The target, an Ig-like domain-containing protein from Enterobacteriaceae: KRQVGRPYLAEEGTETVSVTGLTVAPASASVKVGATTTLTFTVKPDGASDKAISVHSTDPQTATVTLNGLVATVKGVKQGSVSIVGMTSDGDFVAVATVAVSAAG

The starting antibody Fv: VH: QVQLVQSGAEVKKPGSSVKVSCKASGGTSKYDMISWVRQAPGQGLEWMGGILLIIGLANYAQKFQGRVTITADESTSTAYMELSSLRSEDTAVYYCARLVYLSGKLYMGVWGKGTTVTVSS VL: QSVLTQPPSVSAAPGQKVTISCSGSSSNVGDYSISWYQQLPGTAPKLLIYDNNKRLSGIPDRFSGSKSGTSATLGITGLQTGDEADYYCGTKVSFRGKNGVFGGGTKLTVL

Predicted complex (target, then binder):
């Protein structure tokens, strides 16, 4: 059983591959109040050494976001529109998706 | 070609706040990021924080956390830096700079002319 | 926090070569990309060199950069009186707010 601290098989003393971009799909989405939708971020290149990102809602009172890997789950809170911003830890590359939140009924 | 136009000089009393503006004009991009750097008289450059202009996402140097607020007005392509609880050691020229991607990394490629803030009792 | 260290001043005659050092610490290892800025008297800084040794467009080739280990060097050949300025090394800027972006600066005097 492999212990955390070395979670993959790479040898120590590695060469790093820098992030060169970030994209998100879909670039626009809609969701109803109380429902969720997903946005998928793609870090370029596929072989980048550090693919970590962070995500942010520009207005969490309209829609909140959580992240699992590169998949963001957006929850509608209140009718309106927000941007969901992803940013790579390596290189600060940004991708932005627009989410429209519509009434539940 | 991007130009950065900063607001004029300010004279402030200790304990007050100052808000400096930085308007980006010319060929701006959706992902423009503005950094704030200060320079006290006879001293070096000190990075304060930055903002992703189009959506107002800001970050701050640890030293200024809690005293500086960086905001943006996307509709006018303007970033603002507000420094509170001013002290005499905050007397400095405050620069804004546009971050540019070069070789996949961010550098301060375009600079405003600076805004002199003088804090005196 | 870790600081990039530069000599406070250097001087050389017109036509000569000067080098300006920028010494980091082991905490700068993850930020191998060193930049160099020129600040002429009474003006804002200007980016000269990025990614250790790459000149920004329009910068004459008499300005050069290099990096070895935890030390970086700005070289200026064919010195002109107009090169008299303060020079700063810096790391790449992280939007996530790392401290210690700039060295302390070096005043170049052309005698």
């Amino acid at each position: 059983k492999r212990q955390v601290g070395r979670p993959y098989l790479a040898e120590e003393g590695t060469e790093t591959v820098s992030v060169t971009g970030l994209t998100v799909a879909p670039a626009s989405a809609s969701v109803k109040v109380g429902a969720t939708t997903t946005l998928t971020f793609t870090v370029k290149p596929d072989g980048a050494s550090d693919k970590a990102i962070s995500v942010h809602s520009t207005d969490p009172q309209t829609a909140t976001v959580t992240l699992n890997g590169l998949v963001a789950t957006v929850k509608g809170v209140k009718q309106g529109s927000v941007s969901i911003v992803g940013m790579t830890s390596d290189g600060d590359f940004v991708a932005v998706a627009t989410v429209a939140v519509s009434a539940a009924g | 070609q991007v130009q950065l136009v900063q607001s004029g000089a300010e004279v402030k009393k200790p304990g007050s706040s100052v808000k400096v503006s930085c308007k980006a004009s010319g060929g701006t991009s959706k992902y423009d990021m503005i950094s704030w750097v200060r320079q006290a008289p006879g001293q070096g450059l000190e990075w304060m924080g930055g903002i992703l202009l189009i959506i107002g996402l800001a970050n701050y140097a640890q030293k200024f956390q809690g005293r500086v607020t960086i905001t943006a007005d996307e509709s006018t392509s303007t970033a603002y830096m507000e420094l509170s609880s001013l002290r005499s050691e905050d007397t400095a020229v405050y620069y804004c700079a546009r971050l540019v991607y070069l070789s996949g990394k961010l550098y301060m490629g375009v600079w405003g002319k600076g805004t002199t803030v003088t804090v005196s009792s | 926090q870790s600081v990039l260290t530069q000599p406070p001043s250097v001087s050389a005659a017109p036509g000569q070569k000067v080098t300006i050092s920028c010494s980091g610490s082991s905490s700068n290892v993850g930020d191998y990309s060193i930049s160099w800025y020129q600040q002429l008297p009474g003006t804002a800084p200007k980016l000269l060199i990025y990614d250790n040794n790459k000149r920004l467009s329009g910068i004459p080739d008499r300005f050069s950069g290099s990096k070895s280990g935890t030390s970086a060097t700005l070289g200026i050949t064919g010195l002109q009186t107009g090169d008299e300025a303060d020079y700063y090394c810096g790391t790449k800027v992280s939007f996530r707010g790392k401290n210690g972006v700039f060295g302390g600066g070096t005043k170049l005097t052309v005698l």

The site combined strand residues, among them H56, V85, M87, D92, F93, V94 and V96, with loop residues such as T58, S89 and G91. Target residues appear without a prefix, while H: and L: mark the antibody's heavy and light chains, each numbered sequentially. All structures and outcomes here were computed, not measured.

In the starting design, the first lead, H:Y31 and H:L52 rested on V94, H:I55 on T58 and V85, and H:L57 on H56. H:Y101 lay against F93 and hydrogen-bonded to the backbone of D92. That aspartate also met H:L106, formed a salt bridge with L:R96, and hydrogen-bonded to the backbone of L:F95, whose ring covered M87.

The first variant combined L to Y at position H:52 with F to Y at position L:95. Of the two designs, the better predicted binder was the current lead. The variant could not be placed reliably on the target. Both edits put a hydroxyl on a side chain that had met nonpolar surface, at V94 and M87 respectively, and either may have fitted poorly.

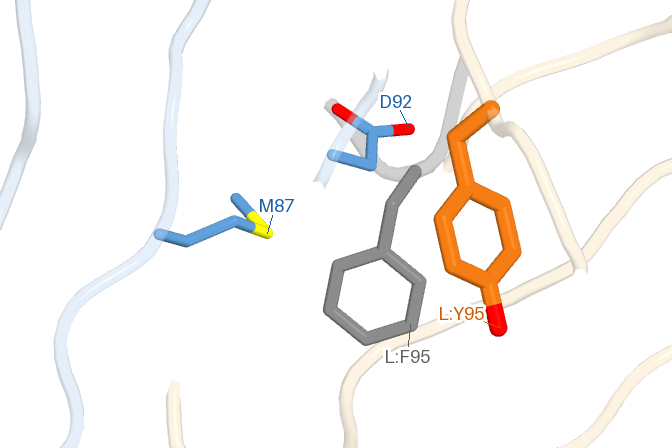
F to Y at position L:95 beside M87 and D92, with the old side chain gray, the new one orange and the target's residues blue. Dashes in these pictures mark polar contacts in a single prediction; a bond that most other predictions lack is treated as absent in the text.

M to R at position H:33, Y to H at position H:101 and R to K at position L:96 together likely favored complex formation. Where methionine had only grazed the target, the arginine, a good hydrogen-bond donor, lay against D92 and bonded to its backbone. In a shifted pose, the histidine kept the F93 contact but bonded to the backbone of G91 instead of D92. The lysine gave up the salt bridge and just brushed S89. All three edits were carried forward, their separate contributions unknown.

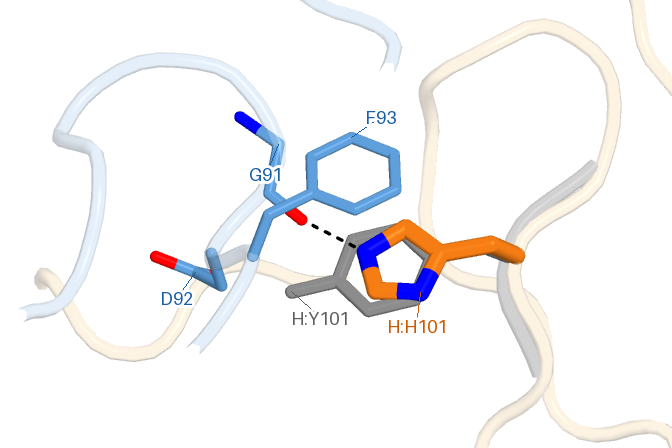
Y to H at position H:101 near G91, D92 and F93, with the old binder laid onto the new pose.

With L to Y at position H:106 and S to Y at position L:94, predicted affinity seemed to end up lower. No trustworthy pose emerged. The leucine had lain against D92 and the serine just within its reach, so two bulky rings may have crowded that spot.

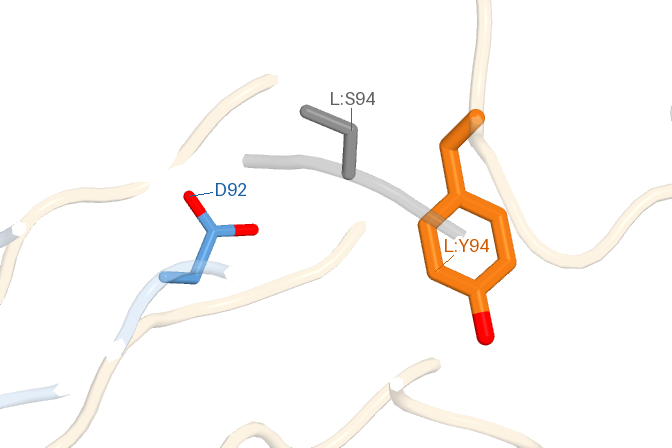
S to Y at position L:94 near D92, with the variant laid onto the earlier design's pose.

Introducing K to D at position H:30 and G to H at position H:104 brought a predicted improvement in binding. The pose moved, and the aspartate lost the lysine's contact with V96. Glycine had only skimmed V19, G91 and F93, whereas the histidine ring settled against T20 and F93, plausibly filling unused space. This variant became the current lead.

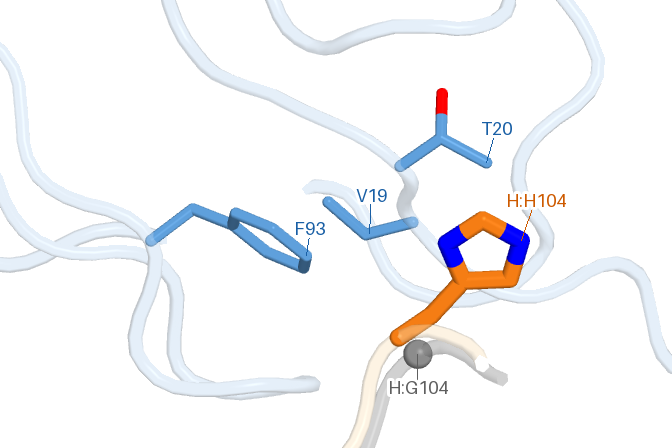
G to H at position H:104 with V19, T20 and F93.

Between the current lead and a variant with Y to N at position H:31 and H to Y at position H:101, the prediction favored the lead. The smaller asparagine kept V94 but no longer reached V96. The restored tyrosine stayed on F93 and moved the hydrogen bond from G91 back to D92, while H:L106 lost its hold on D92. Neither edit could be blamed alone.

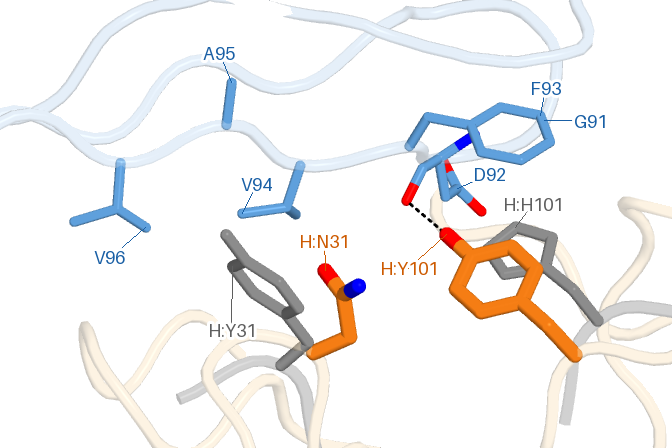
H to Y at position H:101 and Y to N at position H:31, along the target from G91 to V96.

I to F at position H:54, L to R at position H:57 and H to S at position H:101 were together predicted to disfavor complex formation strongly. The variant had no dependable pose. Isoleucine had fitted against V85 and V96, leucine had grazed M87, and histidine had engaged G91 and F93. A bulkier ring on the valines, a charge near methionine or the loss of the ring on F93 could each have been costly.

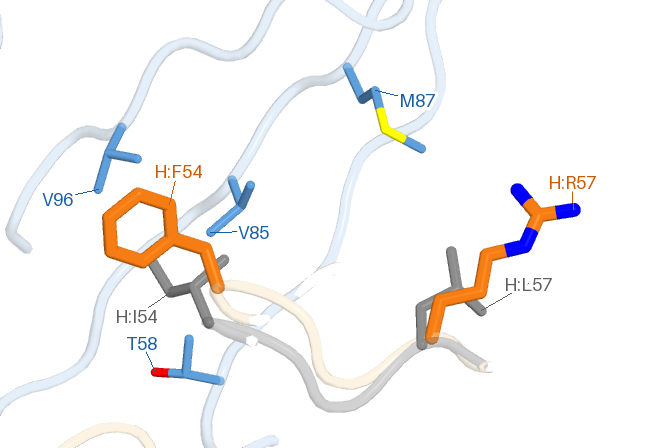
L to R at position H:57 and I to F at position H:54 near T58, V85, M87 and V96, with the variant laid onto the earlier design's pose.

It appeared that G to T at position L:97, made alone, left modelled affinity higher. Neither residue touched the target consistently, so contacts did not explain the gain. Threonine allows fewer backbone conformations than glycine and may have steadied CDR-L3. The edit was kept.

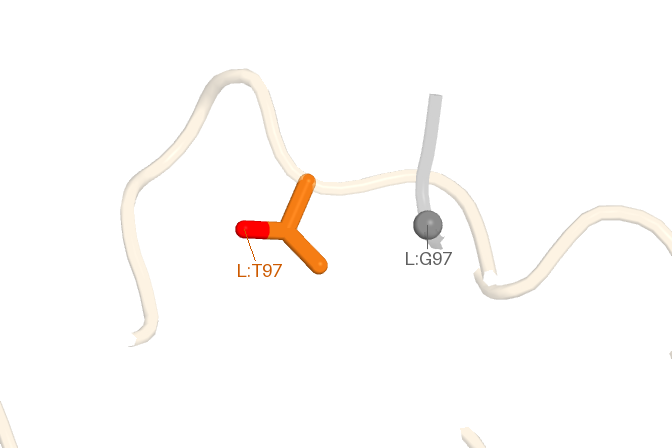
G to T at position L:97, with no target residue close enough to be drawn.

Making H to G at position H:104 produced a decline in predicted binding. The packing on T20 and F93 gave way to glancing contact with V19, G91 and F93, and the pose shifted. This lone reversal showed that the histidine contributed in its own right, probably through the surface its ring covered.

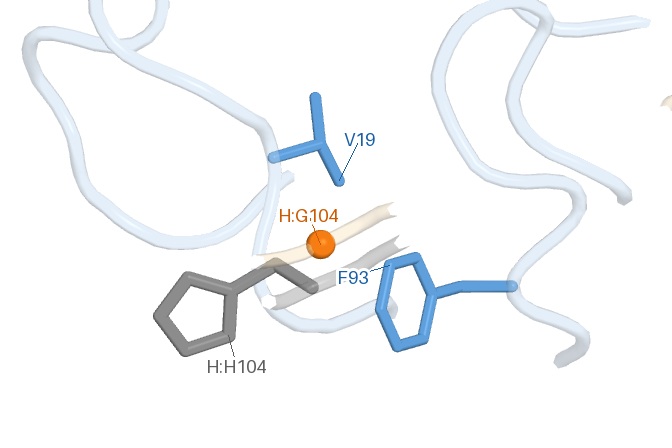
H to G at position H:104 near V19 and F93, with the old binder laid onto the new pose.

Another variant carried D to L at position H:32, G to N at position H:56, V to T at position H:100 and F to L at position L:95. It was expected to bind better than the current lead, and replaced it. The heavy-chain positions had no lasting target contact before or after. Leucine preserved the phenylalanine's packing on M87 and its backbone hydrogen bond to D92, so that role did not need an aromatic ring. The pose shifted, but the contacts left the gain unexplained.

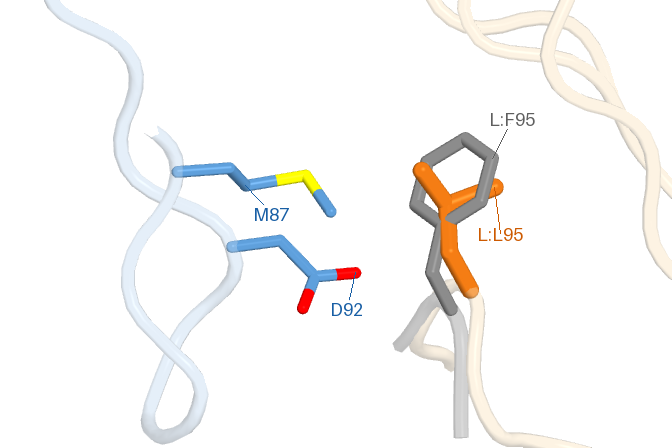
F to L at position L:95 beside M87 and D92, with the old binder laid onto the new pose.

H to G at position H:104, now paired with Y to L at position L:32, likely disfavored complex formation. The pose moved and the packing on T20 and F93 was again lost, along with the tyrosine's faint touch on Y8, L9 and A10. Removing the histidine may have been enough to account for the result.

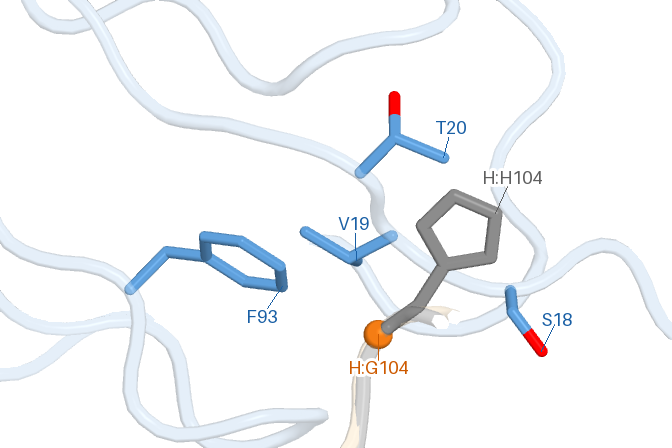
H to G at position H:104 with S18, V19, T20 and F93.

R to T at position H:33 with I to L at position L:34 seemed to leave predicted affinity about where it was. Threonine lost the arginine's hydrogen bond to the D92 backbone, and L:34 stayed out of contact. In the shifted pose H:L52 packed on V94, perhaps compensating. The arginine thus looked replaceable here, though the current lead was retained.

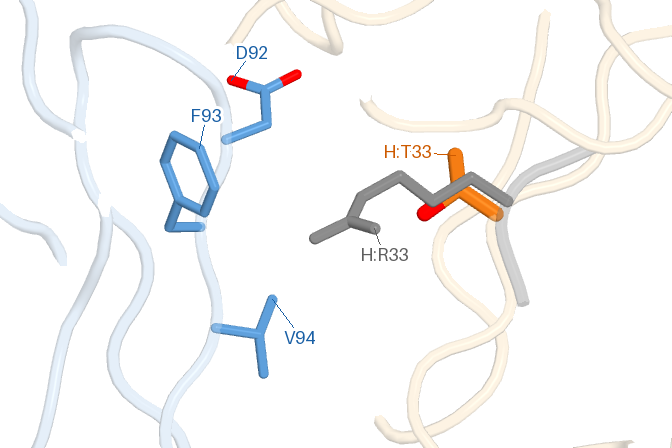
R to T at position H:33 near D92, F93 and V94.

Introducing Y to D at position H:31 and S to G at position L:33 gave an improvement in computed binding. Tyrosine had covered V94 and V96, whereas aspartate scarcely reached V94, and L:33 made no steady contact in either form. As the pose adjusted, H:D30 came onto V96 and H:R33 onto D92, which may have outweighed the lost ring. Both edits were carried forward.

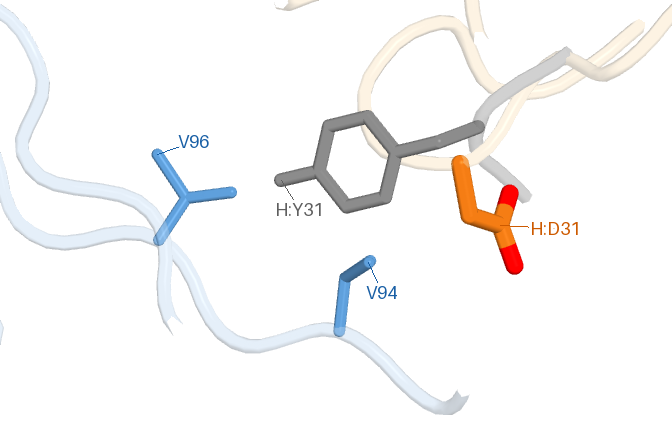
Y to D at position H:31 with V94 and V96.

Set against a variant with L to D at position H:52, L to F at position H:106 and L to Y at position L:95, the current lead was by far the better predicted binder. No reliable pose was found. The leucines had respectively grazed M87 and V94, packed on D92, and lain across M87 and D92. A charge near nonpolar residues or crowding by the rings could have been responsible.

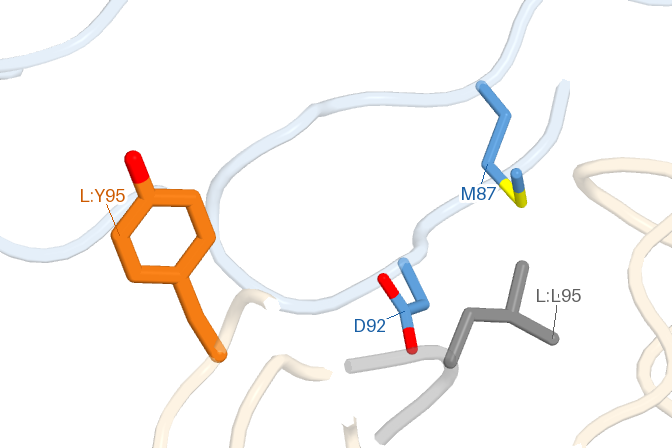
L to Y at position L:95 near M87 and D92, with the variant laid onto the earlier design's pose.

I to H at position H:55 with S to K at position L:94 likely disfavored complex formation, and by a wide margin. Histidine kept H56 but exchanged V85 for T58. The lysine, unlike the serine, packed on D92 and bonded to the S89 backbone, while L:K96 lost its own bond to S89. H:K105 gained a salt bridge with D90. The new polar contacts apparently did not repay what was lost.

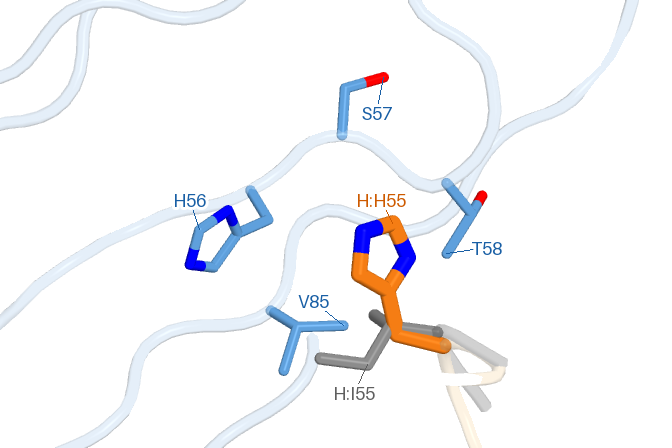
I to H at position H:55 with H56, S57, T58 and V85.

R to Y at position H:33, I to T at position H:54 and S to Y at position L:94 appeared to leave modelled affinity much lower. H:33 lost D92, and the smaller, more polar threonine left V85 and V96. L:Y94 spread over M87, D92 and V94, and in the shifted pose L:K92 formed a salt bridge with D92. However, L:L95 lost its backbone bond to D92, H:I55 left H56 and H:D30 left V96, suggesting that the new contacts displaced a better arrangement.

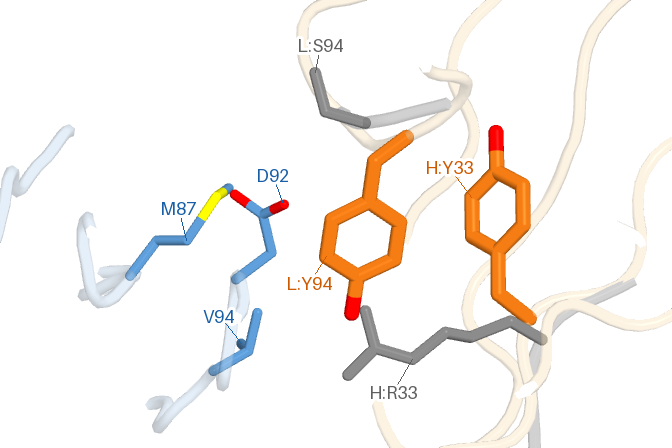
S to Y at position L:94 and R to Y at position H:33 near M87, D92 and V94, with the old binder laid onto the new pose.

Introducing L to Y at position H:52 and I to S at position H:55 led to a steep decline in predicted binding. The tyrosine gained packing on M87 and D92 and a hydrogen bond to D92, but serine hardly reached H56 and V85. Although H:L57 moved onto H56, H:I54 lost V85, H:D30 lost V96 and H:R33 lost its packing on D92. Uncovering the nonpolar V85 was a plausible cost.

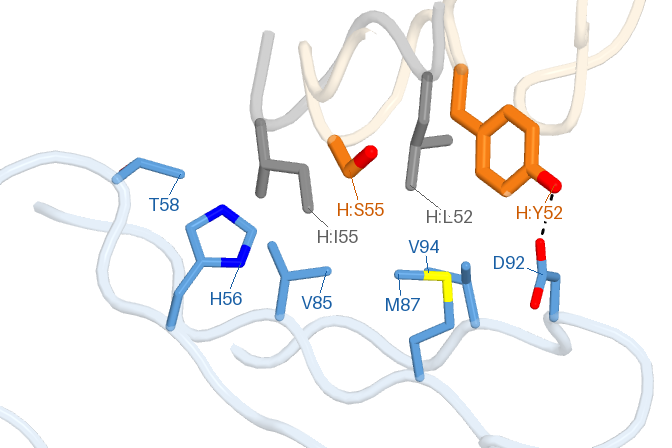
I to S at position H:55 and L to Y at position H:52 with H56, V85, M87, D92 and V94.

Between the current lead and a variant with only I to Y at position H:55, the lead was predicted to bind far better. Tyrosine kept V85 but left H56 for V96, which H:I54 lost. L:K96 also lost its bond to S89, while H:K105 gained a hydrogen bond to S18 and a salt bridge with D90. Taken with the histidine and serine variants, this suggested that the site needed isoleucine's compact, nonpolar shape to span H56 and V85.

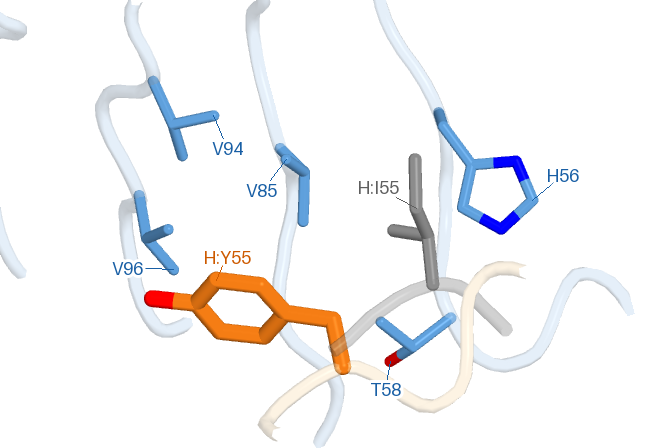
I to Y at position H:55 with H56, T58, V85, V94 and V96.

The best design overall was the lead that had gained H:D31 and L:G33. It had a confidently modelled interface and was predicted to bind far better than the start.

Its sequence: VH: QVQLVQSGAEVKKPGSSVKVSCKASGGTSDDLRISWVRQAPGQGLEWMGGILLIINLANYAQKFQGRVTITADESTSTAYMELSSLRSEDTAVYYCARLTHLSHKLYMGVWGKGTTVTVSS VL: QSVLTQPPSVSAAPGQKVTISCSGSSSNVGDYGISWYQQLPGTAPKLLIYDNNKRLSGIPDRFSGSKSGTSATLGITGLQTGDEADYYCGTKVSLKTKNGVFGGGTKLTVL

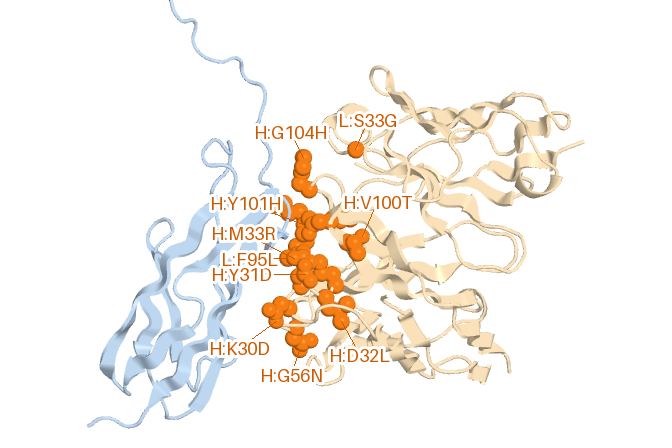
The whole final complex, with the target pale blue, the binder pale orange and the side chains that differ from the start as orange spheres.

For this target, the predictions favored branched nonpolar side chains over the exposed valines, with H:I55 spanning H56 and V85 and H:I54 on V85 and V96, beside H:D30. They favored histidine at H:104 against S18, T20 and F93, and at H:101, where it met F93 and the G91 backbone. Around D92 they favored leucines at H:106 and L:95, the latter also covering M87 and offering a backbone hydrogen bond, with L:K96 bonding to S89. H:R33 bonded to the D92 backbone but seemed replaceable, and threonine at L:97 helped without steady contact. The support was firmest for H:55, H:104 and L:97, each edited alone.

The predictions argued against tyrosine at H:55 and glycine at H:104. Less certainly, because the edits came in groups, they disfavored polar residues at H:55, replacing H:I54 or H:L52, aromatic rings at H:106, tyrosine at L:95 and large side chains at L:94. New salt bridges did not rescue variants that disturbed the fit across H56, V85 and V96.